The target is an N-acetyltransferase domain-containing protein from Xanthomonadaceae.

Target sequence: MSPLIETDRLHLRLLRDDDVDAAGMLALLNEPGFHEFIADRGVRTLEQARDYIHKGPFVSYAANGFGMYVIERREDGAWMGNAGLVRRNGLVHVDIGYALLGDFVGQGYALEAARGVVKHAREVLGIATLCAIVSKGNARSVCLLEKLGFVADGVTRLPGEEEDVLLFLLEKA

Starting binder sequence: MDLIEEVEEFVKKQYKDINDEELLKELIEIFKKMIERSKENGRNVEVRLKIWKEILKQIKTKEEIKDFIEDLIQ

Predicted structure:
């Protein structure tokens, strides 16, 4: 399947229910940074990762026309992480998300992917306003959002969550 | 109308071996509603239909269809 989003170095595409994407998701969901700043989803096996793909991304793609996408490097096909859009209960606006495998952090890939996602949201999906939520203390993500033009809009708490998160908006979408 | 018929035909063909007519009818009705909402909001329904077909090709068993429907309506 052709990529949905192309950038200078990256392709973003739908997740698939196959061994490659299951292994990538298993690795990503168990990155220390994922557990620290996002969540531990309890996914420990390839079978659980395939189930996660069905329950999250596939449902989102079907219901919303968007979701979290695989980031692949164009040069070598490396499976690098996820970037995309999420509709969350408790938030008025569509939420941008991104996460990389540790080996790819700090090289501008997340910002590049996120810029592609913003462009896709505006030009293909017709989404005027995006938001983002960030764990307190995640300075790297805050810096990335500011580079994208997001502006801090206080603190919020998702339904069922005990921790507050920082809220950012991009209104000129 | 062509798009609604296209969804119905795809589901019936894709799941011809699933012996649960009520389950497949429920799946079709969910997609019909999503088509109507997408038209009302001016969204590109053809792109969404392409995505739906790709996802449904990967949802193969009666149990997977049932779980998918439950997750969609939540």
């Amino acid at each position: 399947m052709s990529p949905l989003i192309e950038t200078d170095r990256l392709h973003l595409r739908l997740l698939r229910d196959d061994d490659v994407d299951a292994a990538g998701m298993l690795a990503l969901l168990n990155e220390p940074g994922f557990h620290e700043f996002i969540a531990d989803r309890g996914v420990r096996t390839l079978e659980q990762a395939r189930d996660y793909i069905h329950k999250g991304p596939f449902v989102s793609y079907a219901a919303n026309g968007f979701g979290m996408y695989v980031i692949e490097r164009r040069e070598d096909g490396a499976w690098m992480g996820n970037a995309g859009l999420v509709r969350r209960n408790g938030l008025v606006h569509v939420d941008i998300g991104y996460a990389l495998l540790g080996d790819f952090v700090g090289q501008g890939y997340a910002l590049e992917a996120a810029r592609g996602v913003v462009k896709h949201a505006r030009e293909v999906l017709g989404i005027a306003t995006l938001c983002a939520i960030v764990s307190k203390g995640n300075a790297r993500s805050v810096c990335l959002l500011e580079k994208l033009g997001f502006v801090a809009d206080g603190v919020t708490r998702l339904p069922g969550e005990e921790e507050d998160v920082l809220l950012f908006l991009l209104e000129k979408a | 109308m062509d798009l609604i018929e296209e969804v119905e035909e795809f589901v019936k063909k894709q799941y011809k071996d699933i012996n649960d007519e009520e389950l497949l009818k429920e799946l079709i009705e969910i997609f019909k509603k999503m088509i109507e909402r997408s038209k009302e909001n001016g969204r590109n329904v053809e792109v969404r239909l392409k995505i739906w077909k790709e996802i449904l090709k990967q949802i193969k068993t009666k149990e997977e269809i049932k779980d998918f429907i439950e997750d969609l309506i939540q």

All structures and binding outcomes here are computed predictions, and none has been measured in an experiment.

We begin with Arg48His, in helix 3 of the binder. Arg48 hydrogen-bonds to the backbone of target Ala62 and Ala63 and rests against Asn64. In terms of predicted binding, the mutation is an improvement over the starting design. His48 keeps the links to target Ala62 and Asn64 and trades the bond to Ala63 for one to Gly65, while binder Asn44 gains a bond to the backbone of target Val124. A compact ring probably suits the end of this target helix better than a long, flexible chain. This variant becomes the reference, the best design so far, on which new mutations are made.

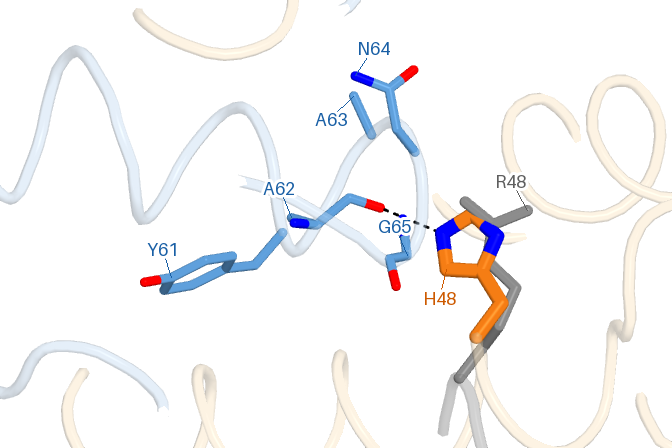
Arg48His beside target Tyr61 through Gly65, with the old side chain in gray, the new one in orange and target residues in blue. Here and below, any dashes link polar atoms that lie close in one sampled model; the text goes by what most predictions agree on, which may be fewer bonds.

The next variant pairs Arg43Pro with Ile55Glu. Arg43, in a binder loop, touches target Phe66 and lies near the like-charged Arg87; Ile55, in helix 3, sits against target Phe58 and Tyr61. This variant is predicted to bind far less tightly than the reference. Pro43 meets target Asn64, Phe66 and Leu125, and Glu55 stays by the aromatic pair, adding a bond to the backbone of target Ala62. Binder Asn44 loses its bond to target Val124. Burying a carboxylate and stiffening the loop could both be costly, and neither mutation is kept.

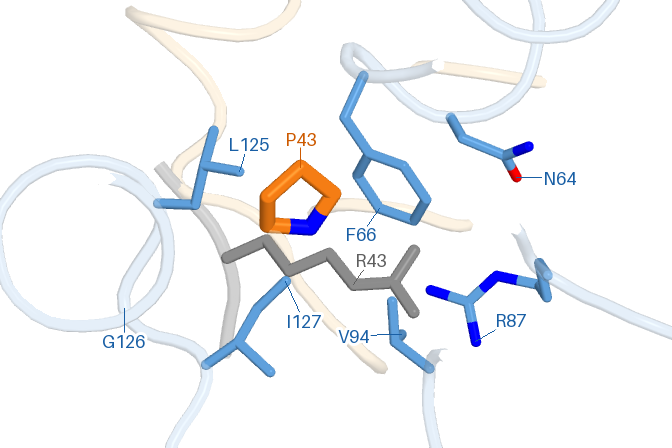
Arg43Pro with target residues including Asn64, Phe66, Arg87 and Leu125.

Met34Leu changes a helix 2 residue that touches target Ala63. The modelled interaction is preserved, and the reference stands. Leu34 touches the same alanine, so either hydrophobic side chain seems able to cover its methyl group.

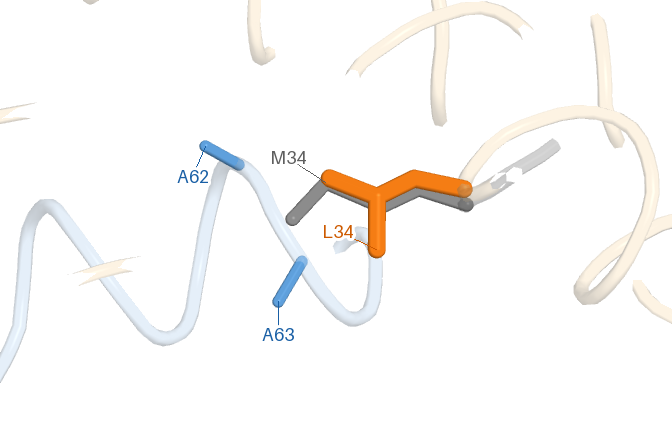
Met34Leu next to target Ala62 and Ala63.

Now take Trp52Leu with Glu64Gln. Trp52, in helix 3, lies against target Ala62, while Glu64, in helix 4, has no lasting contact with the target. The pair is predicted to make a better binder, and both mutations enter the reference. Leu52 still covers target Ala62, Gln64 finds no partner, and binder Phe68 gains contact with target Phe58 and Val59. A smaller residue at 52 may let neighbouring side chains settle onto the target, although removing the charge at 64 could also contribute.

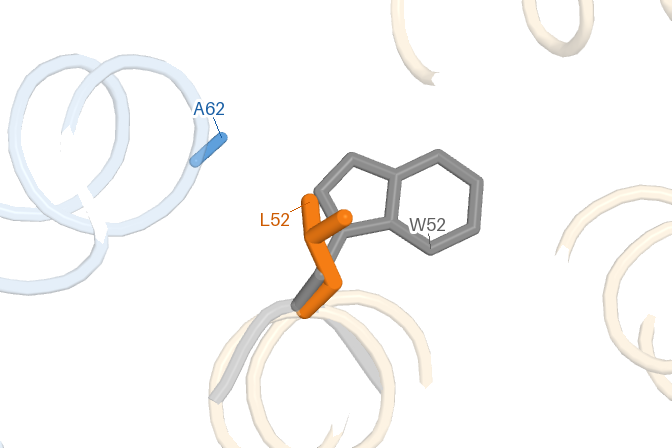
Trp52Leu beside target Ala62.

Ile55Glu now comes alone, again replacing the isoleucine that lies against target Phe58 and Tyr61. In the prediction it looks like a step backward, and it is dropped. Glu55 keeps both neighbours and bonds to the backbone of target Ala62, but binder Phe68 loses touch with target Phe58 and Val59. The new hydrogen bond probably cannot repay the cost of stripping water from a charge on an aromatic surface.

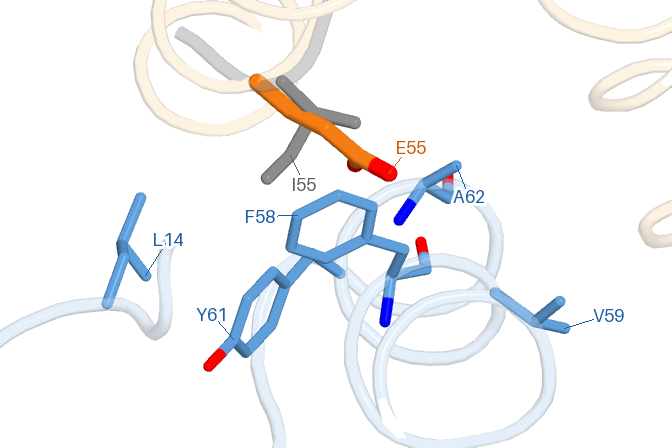
Ile55Glu among target Leu14, Phe58, Val59, Tyr61 and Ala62.

Consider Arg43Ser with Asp71Glu. Binder Arg43 touches target Phe66 near Arg87, and Asp71, in helix 4, forms a salt bridge with target Lys55. With these mutations the binder is expected to bind less tightly, so the reference stays. Ser43 only grazes target Leu125, and binder Val47 loses its packing there. Glu71 lies against target Lys55 and Val59 without the salt bridge: keeping a charge does not guarantee keeping its geometry. Either mutation could be responsible for the decline.

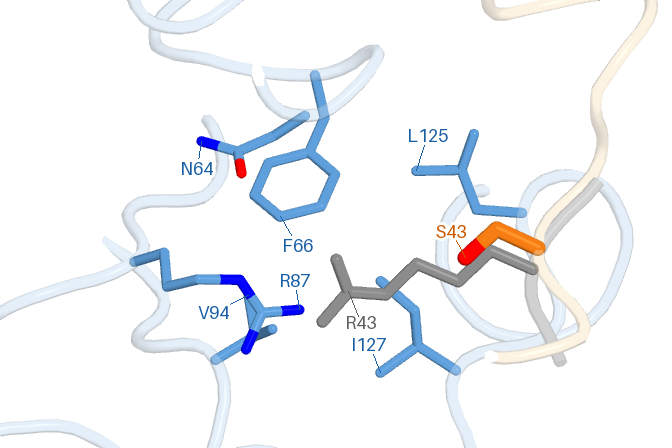
Arg43Ser with target residues including Phe66, Arg87, Leu125 and Ile127.

The next variant combines Met34Leu, Val47Leu and Ile55Val. Binder Met34 touches target Ala63; in helix 3, Val47 rests on target Val124 and Leu125, and Ile55 on target Phe58 and Tyr61. For predicted binding this is an improvement, and all three are carried forward. Leu34 and Val55 keep their predecessors' partners, while Leu47 lightly brushes target Leu4, His120, Val124 and Leu125. Binder Arg43 leaves target Phe66 and Arg87 for Ile127, and binder Asp71 and Leu72 reach target Val59 and Ala63, respectively. The binder may be seating itself better as a whole, but no single mutation can take the credit.

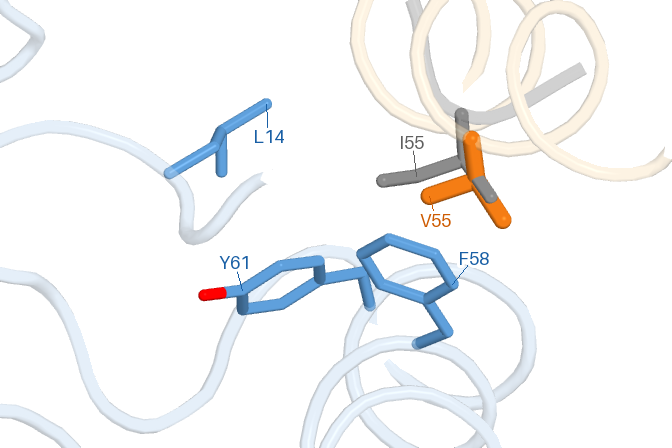
Ile55Val with target Leu14, Phe58 and Tyr61.

Gln58Asn, Ile59Val and Ile69Val come together. Gln58, in helix 3, touches target Arg16 and Phe58 and bonds to the backbone of Asp17. Ile59, in the following binder loop, skims target His54, and Ile69, in helix 4, has no regular partner. This variant is predicted to bind about as tightly as the reference and is not adopted. Asn58 gives up target Arg16 but keeps the backbone bond, which may be what matters, and the valines behave much like the isoleucines.

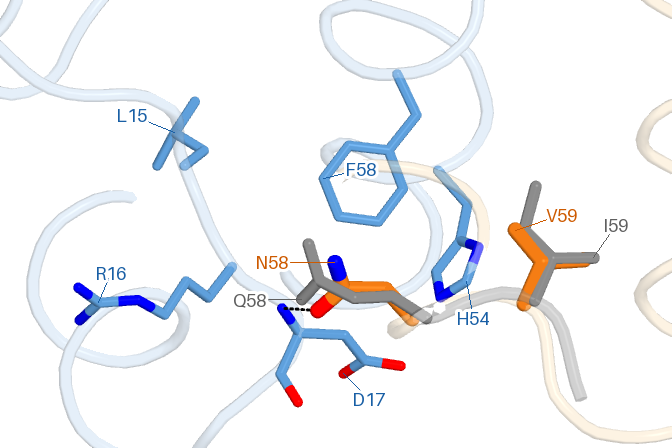
Gln58Asn and Ile59Val near target Leu15, Arg16, Asp17, His54 and Phe58.

Next are Ile4Val, Glu21Pro and Asp71Leu. Ile4 in helix 1 and Glu21 in helix 2 make no persistent target contact, whereas Asp71 pairs with target Lys55 and touches Val59. The computed interaction holds level, leaving the reference in place. Val4 and Pro21 stay out of the interface, and Leu71 lies against both of the aspartate's partners. Nonpolar packing may make up for the missing salt bridge.

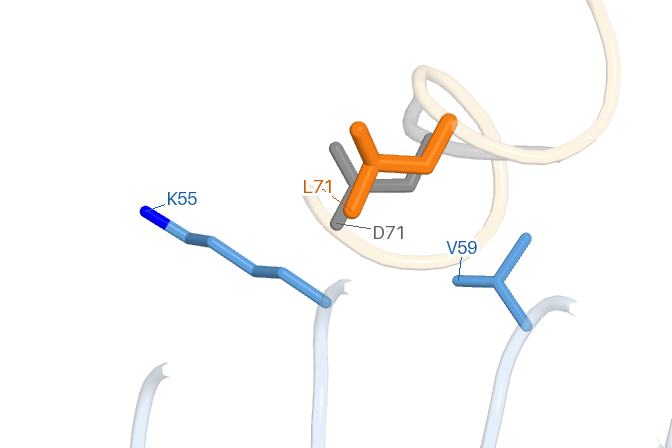
Asp71Leu beside target Lys55 and Val59.

Another variant joins Leu24Ile to Gln58Asn. Leu24, in helix 2, has no stable target partner, while Gln58 engages target Arg16, Asp17 and Phe58. The pair is predicted to leave binding essentially unchanged and is set aside. Ile24 likewise makes no lasting contact, and Asn58 again bonds to the backbone of target Asp17, which plausibly explains the tie.

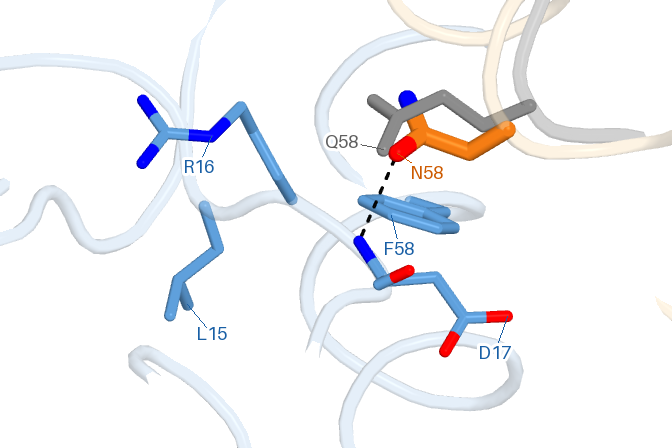
Gln58Asn with target Leu15, Arg16, Asp17 and Phe58.

On its own, Gln58Asn shortens that same side chain facing target Arg16, Asp17 and Phe58 by one methylene. The prediction looks like a wash, so the reference keeps glutamine. Asn58 touches target Asp17 and Phe58 and retains the backbone bond, suggesting that either amide has enough reach.

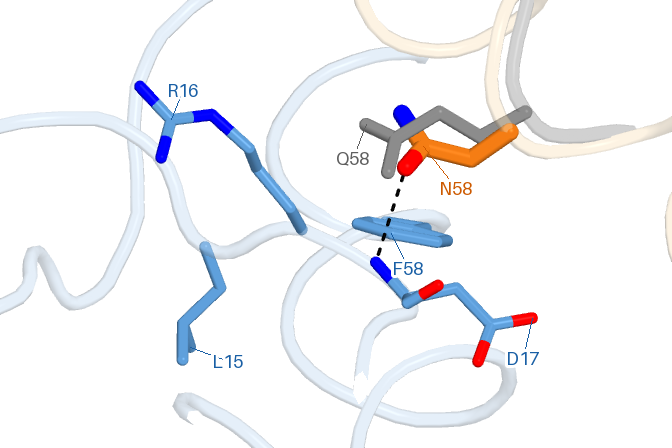
Gln58Asn beside target Phe58 and Leu15 through Arg16 and Asp17.

Now consider Leu52Asp with Phe68Tyr. Binder Leu52 covers target Ala62, and Phe68, in helix 4, lies on target Val59 and Ala62. With these mutations the modelled binder appears to bind far less tightly, and both are discarded. The variant cannot be placed reliably on the target, so there are no new contacts to interpret. A carboxylate and a hydroxyl probably sit poorly on this nonpolar patch, though their effects cannot be separated.

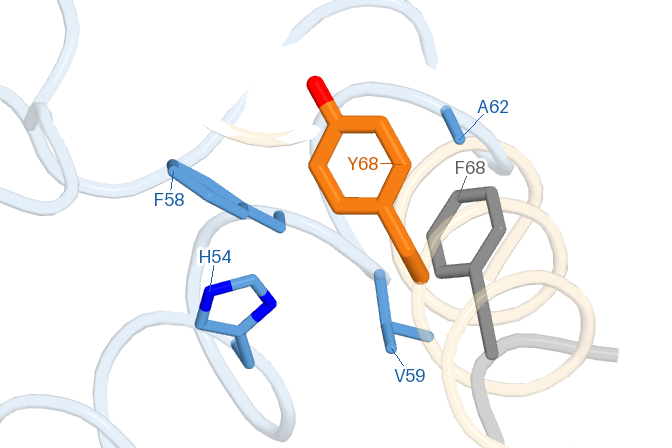
Phe68Tyr, with the variant laid onto the reference's pose, near target His54, Phe58, Val59 and Ala62.

Arg43Gly removes the loop side chain that now touches target Ile127. In predicted binding it is neither a gain nor a loss, and arginine stays. Gly43 has no consistent contact, so the arginine's packing seems to contribute little in this reference.

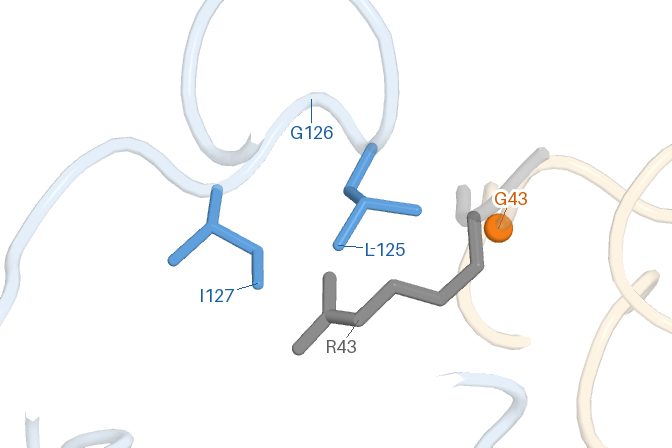
Arg43Gly near target Leu125, Gly126 and Ile127.

Ile59Val, alone this time, trims the loop residue that skims target His54. The variant is expected to bind about as tightly as the reference, which is retained. Val59 touches the histidine just as lightly, consistent with a peripheral position.

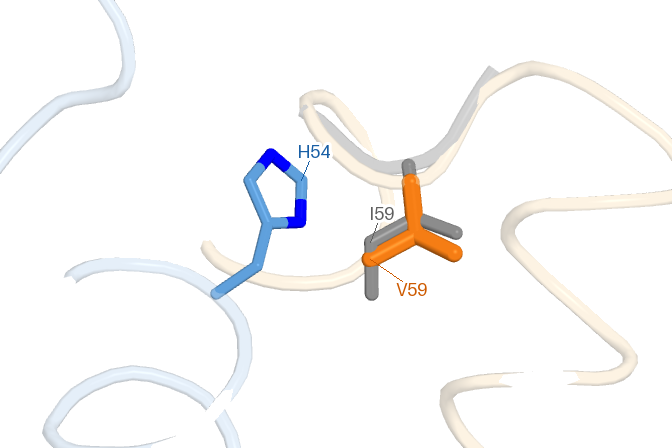
Ile59Val beside target His54.

Ile59Val is then paired with Asp71Leu, altering both the glancing contact with target His54 and the residue that meets target Lys55 and Val59. The predicted interaction is maintained, and the reference does not change. Val59 brushes target His54 and Phe58, and Leu71 rests on target Lys55 and Val59. Once more, the salt bridge appears replaceable by leucine's packing.

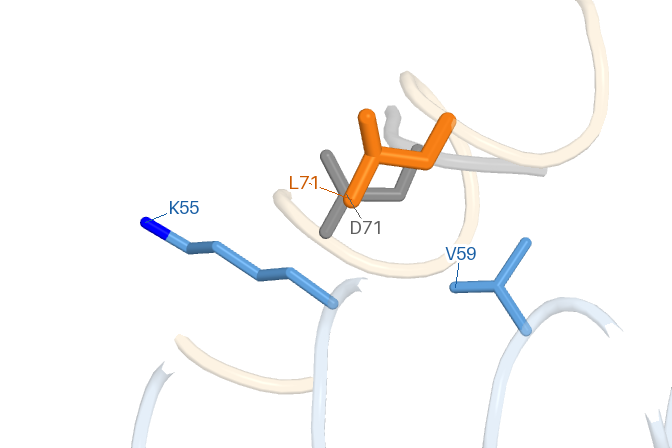
Asp71Leu with target Lys55 and Val59.

Leu47Arg and Val55Leu both enlarge helix 3 side chains. Leu47 lightly touches target Leu4, His120, Val124 and Leu125, and Val55 sits on target Phe58 and Tyr61. The pair is predicted to make a poorer binder and is not kept. Arg47 packs only against target Val124, Leu55 extends its contacts to target Ala62, and binder Phe68 and Leu72 lose target Val59 and Ala63, respectively. Extra bulk at 55 may shift helix 4, or a charge at 47 may suit its largely nonpolar surroundings poorly.

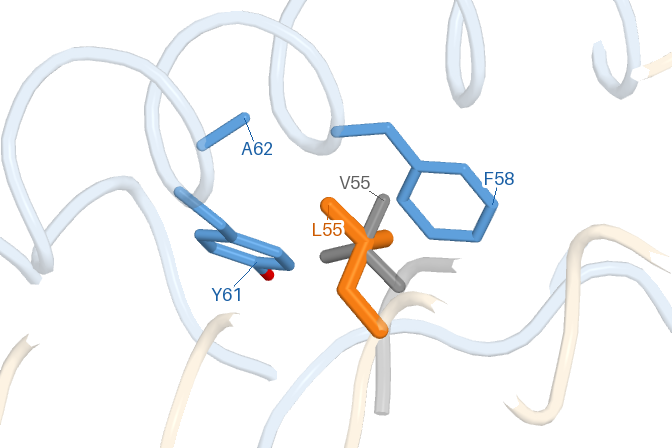
Val55Leu against target Phe58, Tyr61 and Ala62.

The best design overall carries Met34Leu, Val47Leu, Arg48His, Trp52Leu, Ile55Val and Glu64Gln. It is predicted to bind far better than the starting design, with a confidently modelled interface.

Final binder sequence: MDLIEEVEEFVKKQYKDINDEELLKELIEIFKKLIERSKENGRNVELHLKILKEVLKQIKTKEQIKDFIEDLIQ

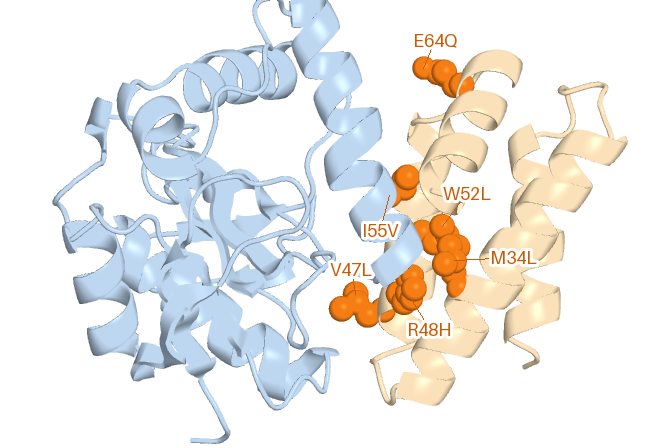
The final complex, with the target in pale blue, the binder in pale orange and side chains that differ from the start as orange spheres.

The predictions favor a binder that covers the target helix around Phe58, Val59, Tyr61, Ala62 and Ala63 with nonpolar side chains. Binder Ile51, Leu52 and Val55 do this from helix 3, supported by Leu34, Phe68 and Leu72. Modest aliphatic residues appear to suit 52 and 55, although leucine and valine each arrive there alongside other mutations.

Around this patch, the predictions favor hydrogen bonds to the target's backbone: histidine at binder position 48 for target Ala62 and Gly65, and either amide at 58 for target Asp17. Binder Asn44 also bonds to target Val124, but is never varied. Binder position 71 accepts aspartate or leucine against target Lys55, 34 accepts methionine or leucine, 59 accepts isoleucine or valine, and 43 can lose its side chain in the final design.

The clearest thing to avoid is a negative charge on the nonpolar patch, seen directly with glutamate at binder position 55. The predictions also disfavor Leu52Asp with Phe68Tyr and Arg43Pro with Ile55Glu, both strongly, as well as Arg43Ser with Asp71Glu and Leu47Arg with Val55Leu, though these warnings apply to the pairs as tested.